The target was a PqqD family protein from Bdellovibrionota.

Target sequence: MNPKIKSNISWQRIEDEVLIMDTAYQKKAHSLNSTASFIWEHCNGTNSIEDIAKLLSDNYETNLAESTEDVKEVINQLKSFDLLESF

Starting nanobody, numbered sequentially along the chain: QVQLQESGGGLVQAGGSLRLSCAASGQTSSIVFMGWFRQAPGKEREFVALINVRGGSAYYADSVQGRFTISRDNAETTVYLQMNSLKPEDTAVYYCAARLRFPGDSVLADWYWGQGTQVTVSS

Computed backbone of the complex, before any changes:
């Protein structure tokens, strides 16, 4: 499916990291590392996991299979923190 | 681990100024950002200002841009928030926060928080 950030989450990019104000999870600020921040910004509901993996592999000049596994892992963690719309 | 202690909160008239301080202790060499968040009654905690403790770059929420200034001392263990032209909507508990970075970066990292200091702006 196509991952999508929950519409009620306030976030902002600060340098190479995304800062999230997540009221659903512990009501605290969180930072995403640089790779996760790239993935996060493409979770717009129109990109598949495969689409995001291609963007990641192109941006970081990594192979697609490795990028696909990285995207899946990041998406699973974002889901576990309740940051993504249901899919 | 890091400990954060805020000070400088209080009651001030609209249009006035306050200066908040936050002293960090513990693993301060691992801090990459320090700054301020606030939470008004009945509202969500929101970003106010951050400073990159290594390069000195500062970042502000739109609502405080031009009115608030974040800075740090030469020892780089204390940050300040100079708040000018205060408005009643600036009333909140202000929290100092720090982003620490260690080798083996996790996907999602929590911030460390102080206990907060109350700022009340009367009209």
């Amino acid at each position: 499916m196509n991952p999508k950030i929950k519409s009620n989450i306030s976030w902002q990019r600060i340098e190479d990291e995304v800062l999230i104000m997540d009221t659903a999870y512990q009501k605290k600020a969180h930072s995403l590392n640089s790779t996760a921040s790239f993935i996060w910004e493409h979770c717009n509901g129109t990109n598949s996991i495969e689409d995001i993996a291609k963007l990641l592999s192109d941006n970081y000049e990594t192979n697609l299979a490795e990028s696909t596994e990285d995207v899946k892992e990041v998406i699973n963690q974002l889901k576990s923190f309740d940051l993504l719309e249901s899919f | 681990q890091v400990q954060l202690q805020e000070s400088g909160g209080g009651l001030v008239q609209a249009g006035g100024s306050l200066r908040l301080s936050c002293a960090a202790s513990g693993q301060t060499s691992s801090i990459v950002f320090m700054g301020w968040f606030r939470q008004a009654p009945g509202k969500e905690r929101e970003f106010v200002a951050l400073i990159n403790v290594r390069g000195g770059s500062a970042y502000y929420a739109d609502s405080v841009q031009g009115r608030f200034t974040i800075s740090r001392d030469n020892a780089e263990t204390t940050v300040y928030l100079q708040m000018n032209s205060l408005k009643p909507e600036d009333t909140a508990v202000y929290y100092c926060a720090a982003r620490l970075r260690f080798p083996g970066d996790s996907v999602l990292a929590d911030w460390y928080w102080g206990q907060g200091t109350q700022v009340t702006v009367s009209s």

All structures and binding changes here were computed, not measured, and reflect how favorably each variant's interface was predicted.

## Round 1

Y59F, L108F and W111I were combined. Binder Y59 (CDR2) had contacted target I14 and hydrogen-bonded to E15. In CDR3, L108 had rested against target H30, L32 and F81, and W111 had covered L19, A29 and H30 while hydrogen-bonding to S31. The variant was predicted to bind much more weakly. F108 reached additional target residues, but both hydrogen bonds disappeared. Replacing the broad indole of W111 may have been costly, although no edit was isolated.

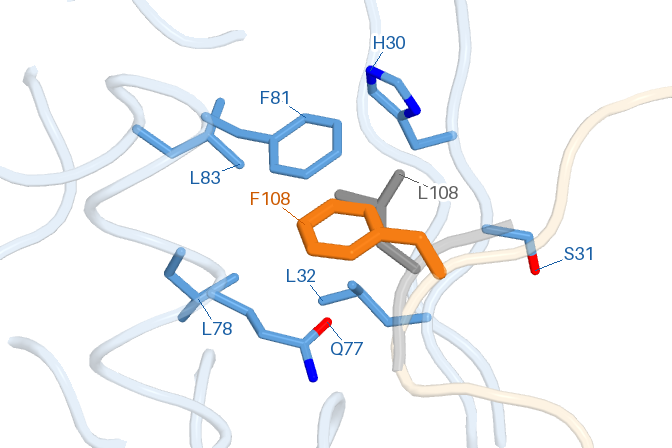
L108F near target H30, L32 and F81, with the old side chain gray, the new one orange and target residues blue. Only one of the repeated predictions is pictured each time, with dashes for its possible hydrogen bonds; a bond that most other predictions lack is treated as absent in the text.

## Round 2

L108I alone altered the leucine lying against target H30, L32 and F81. Tighter binding was predicted, and this design became the incumbent. I108 kept those partners and added target Q77 and L78, while binder F102 gained contact with target E17 and S31. The β-branched side chain probably suited this largely hydrophobic patch between strand and helix.

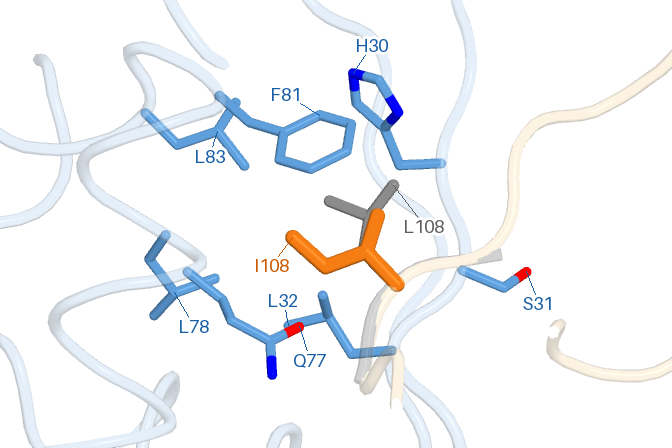
L108I beside target H30, L32, Q77, L78 and F81.

## Round 3

The edits were F33L, F102M and A109G. Binder F33 (CDR1) had touched target I14 and E15, F102 had spanned E17 and S31–N33, and A109 had paired with the S31 backbone. Predicted binding was far weaker. L33 made no stable contact and M102 lost E17, though G109 kept its pairing. Losing aromatic surface and adding a flexible glycine could both have contributed.

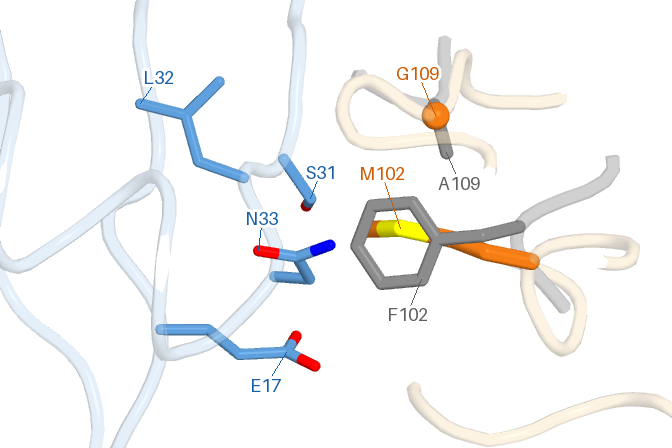
F102M and A109G with target E17 and S31–N33.

## Round 4

D105G, V107P and A109I all fell in CDR3. D105 had grazed target Q77, V107 had bonded to the N33 backbone and contacted A36 and Q77, and A109 had bonded to the S31 backbone. This combination was predicted to bind more tightly and replaced the incumbent. Both backbone pairings survived, P107 lay against target V74 and Q77, and G105 had no lasting contact. Proline and isoleucine may have stiffened the loop, but the contacts did not explain the gain.

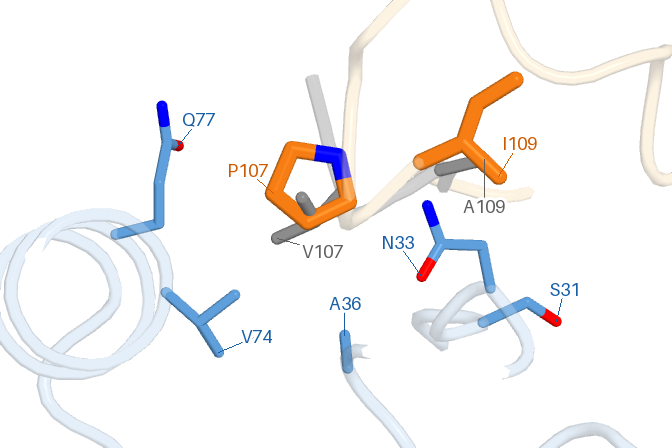
V107P and A109I with target S31, N33, V74 and Q77.

## Round 5

S57D, F102G and I109V came next. Binder S57 (CDR2) had brushed target E15, F102 had covered E17 and S31–N33, and I109 had paired with S31. The prediction was for much weaker binding. V109 stayed paired, but G102 lost its contacts and D57 sat near target E15. Lost packing and repulsion between carboxylates were both plausible causes.

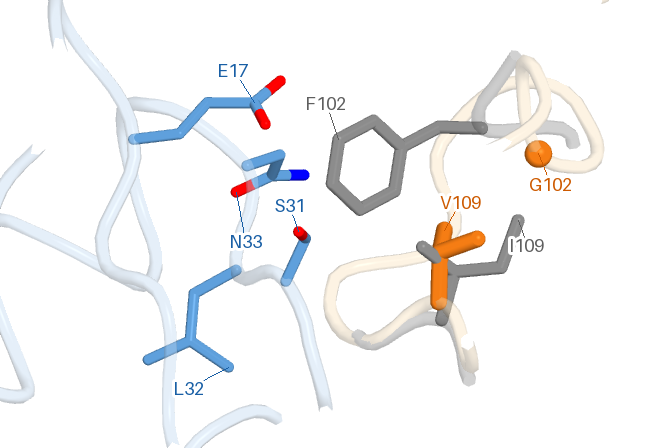
I109V and F102G near target E17 and S31–N33.

## Round 6

This round joined F102N, I108L and D110W. F102 had lain across target E17 and S31–N33, I108 had contacted H30, L32 and F81, and D110 had hydrogen-bonded to H30. The design was predicted to bind far more weakly. N102 only skimmed target N33, L108 lost H30, and W110 traded the hydrogen bond for packing against Q26, H30 and F81. The added bulk apparently could not offset these losses.

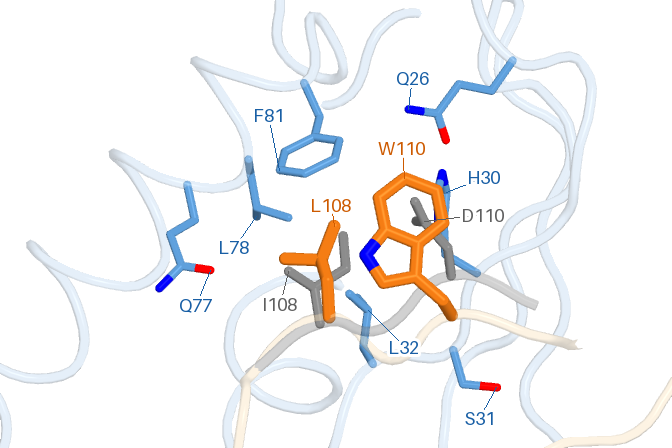
I108L and D110W with target Q26, H30, L32 and F81.

## Round 7

N52F replaced a CDR2 asparagine that had hydrogen-bonded to target E15. Binding was predicted to weaken sharply. No reliable binding pose emerged, so new contacts could not be assigned. A bulky nonpolar ring probably fitted poorly beside the carboxylate.

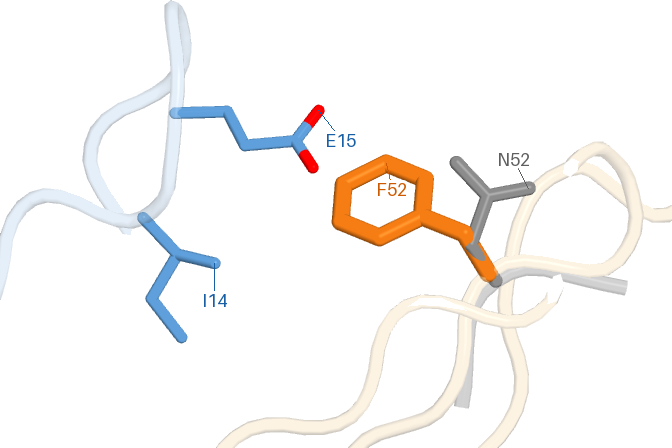
N52F near target I14 and E15.

## Round 8

Y59W, R99K and W111Y were introduced together. Y59 had engaged target I14 and E15, R99 (CDR3) had formed a salt bridge with E17, and W111 had lain along L19 and A29–S31. Although each edit kept its chemical class, the variant was predicted to bind much more weakly. K99 and Y111 retained the old interactions, while W59 lost the E15 hydrogen bond and binder R45 left target M21. These modest changes did not account for so large a drop.

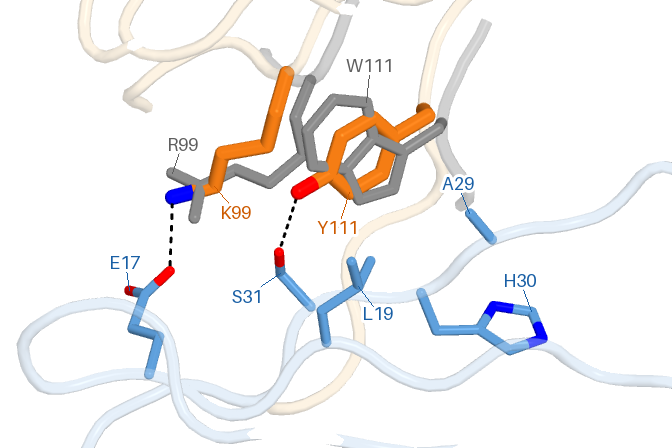
W111Y and R99K with target E17, L19 and A29–S31.

## Round 9

The edits were N52H, S106H and I108L. N52 had hydrogen-bonded to target E15, S106 had made a backbone hydrogen bond to N33, and I108 had contacted H30, L32 and F81. Much weaker binding was predicted. H106 and L108 preserved their contacts, but H52 lost E15. That loss and the reversal of round 2 may both have mattered.

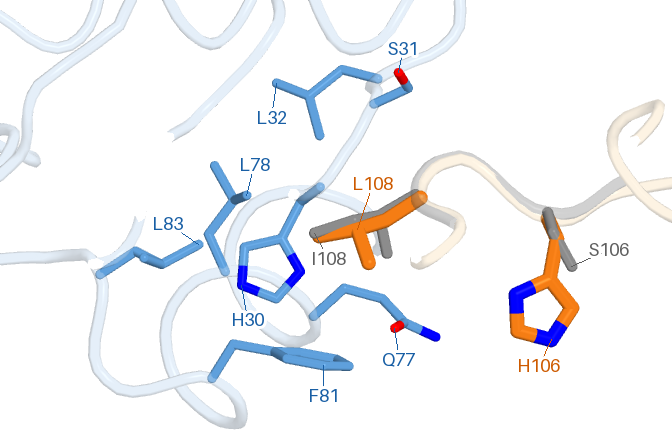
I108L and S106H near target H30, L32 and F81.

## Round 10

F33Y and N52S accompanied F102I. F33 had touched target I14 and E15, N52 had bonded to E15, and F102 had spanned E17 and S31–N33. The variant was predicted to bind far more weakly than the incumbent. Y33 and S52 both hydrogen-bonded to E15, whereas I102 fell out of contact. The missing ring at 102 was a likely contributor, though untested alone.

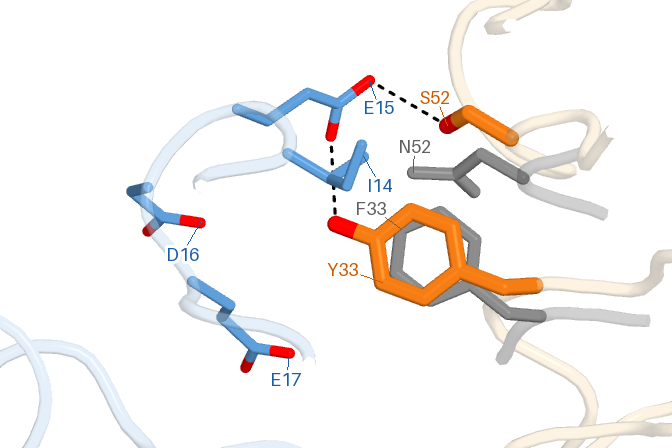
F33Y and N52S beside target I14 and E15.

## Round 11

F33Y was combined with M34R and D110S. F33 had rested on target I14 and E15, M34 (CDR1) had made no persistent contact, and D110 had hydrogen-bonded to H30. Predicted to bind more tightly, this design became the incumbent. Y33 hydrogen-bonded to E15, S110 kept the H30 bond, and R34 stayed off the interface. The new hydroxyl bond or a more positive charge facing the acidic E15–E17 stretch might have helped, but the edits could not be separated.

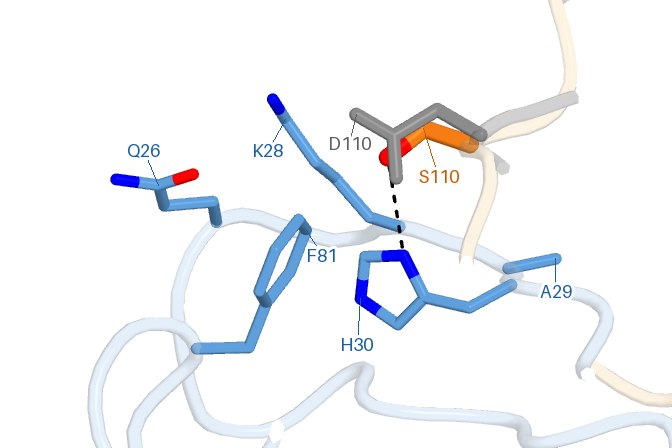
D110S with target K28, H30 and F81.

## Round 12

R99M, I108R and I109M altered CDR3. R99 had formed the salt bridge with target E17, I108 had contacted H30, L32 and F81, and I109 had paired with S31. Predicted binding became far weaker, and the complex could not be modelled with confidence. Removing the salt bridge and placing a charge against a hydrophobic patch were both plausible causes.

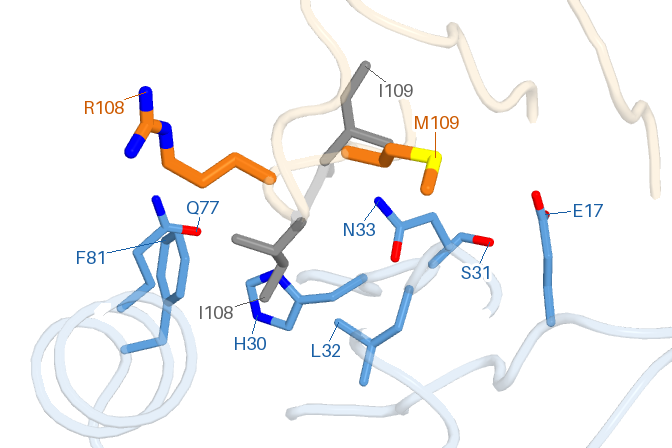
I108R and I109M near target H30, S31, L32 and F81.

## Round 13

Y59F alone removed the hydroxyl from a tyrosine that had contacted target I14 and hydrogen-bonded to E15. The variant was predicted to bind about as tightly as the incumbent, which was retained. F59 still lay against both residues, suggesting that the ring mattered more than its hydrogen bond, and that the drop in round 1 arose mainly from the other edits.

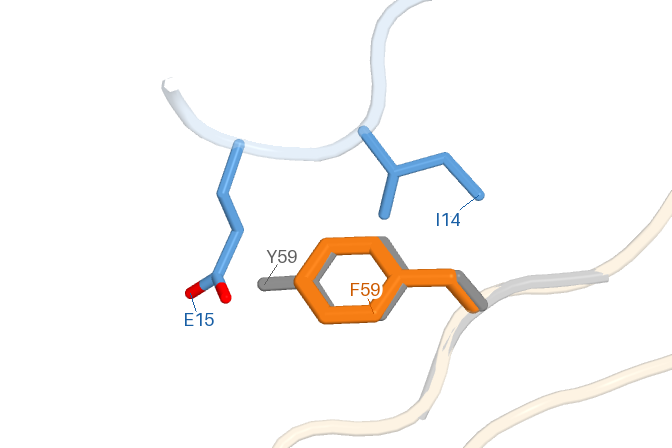
Y59F beside target I14 and E15.

## Round 14

The edits were P107A, I108P and S110Y. P107 had paired with target N33 and touched V74 and Q77, I108 had contacted H30, L32 and F81, and S110 had bonded to H30. The design was predicted to bind much more weakly, with no dependable pose. Proline at 108 may have distorted the segment paired with the target strand, and tyrosine may have crowded H30.

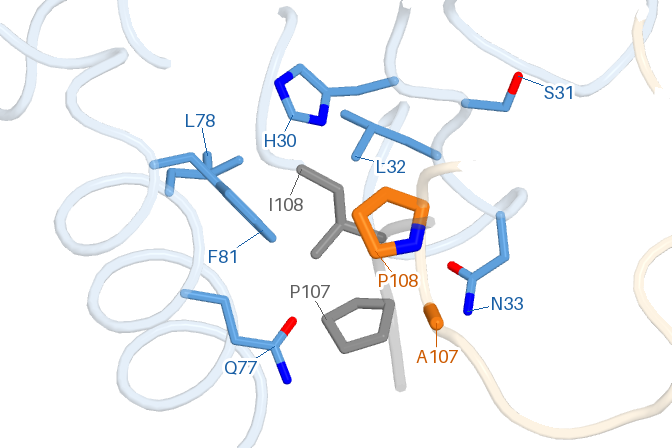
I108P and P107A with target L32, N33, Q77 and F81.

## Round 15

Y59F was joined by G105D and I109V. Y59 had engaged target I14 and E15, G105 had lacked stable contacts, and I109 had paired with S31. Weaker binding was predicted. F59 kept its packing, V109 stayed paired and D105 found no partner, but binder F102 lost target E17 and S31. Since Y59F alone was neutral, the CDR3 edits probably acted by shifting the loop.

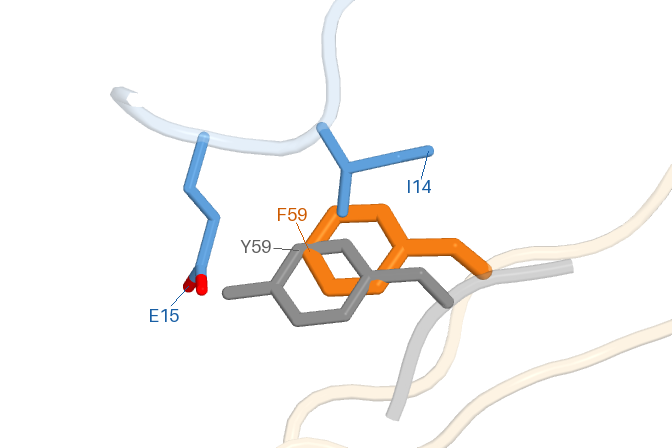
Y59F near target I14 and E15.

## Round 16

Y59A, P107K and S110D were combined. Y59 had engaged target I14 and E15, P107 had contacted N33, V74 and Q77, and S110 had bonded to H30. This variant was predicted to bind more weakly. K107 kept those contacts and D110 added a salt bridge with target K28, but A59 only grazed I14. Losing the aromatic ring or the proline's rigidity may have outweighed the new bridge.

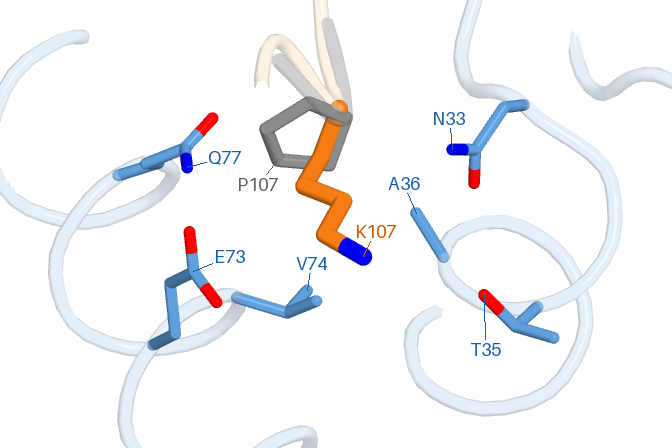
P107K with target N33, V74 and Q77.

## Final design and target preferences

The best design came from round 11 and carried F33Y, M34R, D105G, V107P, L108I, A109I and D110S. It had a confidently modelled interface and was predicted to bind much more tightly than the starting nanobody.

Final sequence: QVQLQESGGGLVQAGGSLRLSCAASGQTSSIVYRGWFRQAPGKEREFVALINVRGGSAYYADSVQGRFTISRDNAETTVYLQMNSLKPEDTAVYYCAARLRFPGGSPIISWYWGQGTQVTVSS

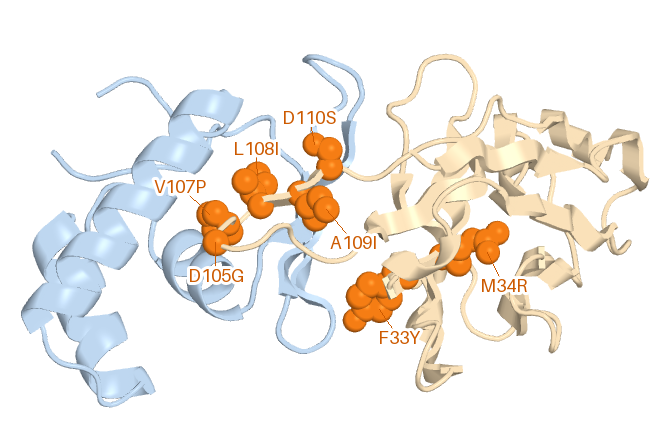
The final complex, with the target pale blue, the binder pale orange and changed side chains as orange spheres.

The predictions favored a CDR3 that paired its backbone with target A29, S31 and N33 through binder W111, I109 and P107. Isoleucine at 108, against target L32 and F81, was the only improvement isolated. The best design also kept phenylalanine at 102 over target S31–N33, tryptophan at 111 over L19 and A29, arginine at 99 opposite E17, and a small polar residue at 110 beside H30.

Around target I14 and E15, the predictions favored aromatic residues at binder 33 and 59, with the hydroxyl at 59 dispensable. Framework F37 and F47, never varied, covered target L19 and its neighbors.

The predictions argued against phenylalanine at binder 52. Less certainly, because these edits came in groups, they disfavored replacing F102 or W111, adding acid near target E15, placing charge or proline at 108, and putting a large ring at 110.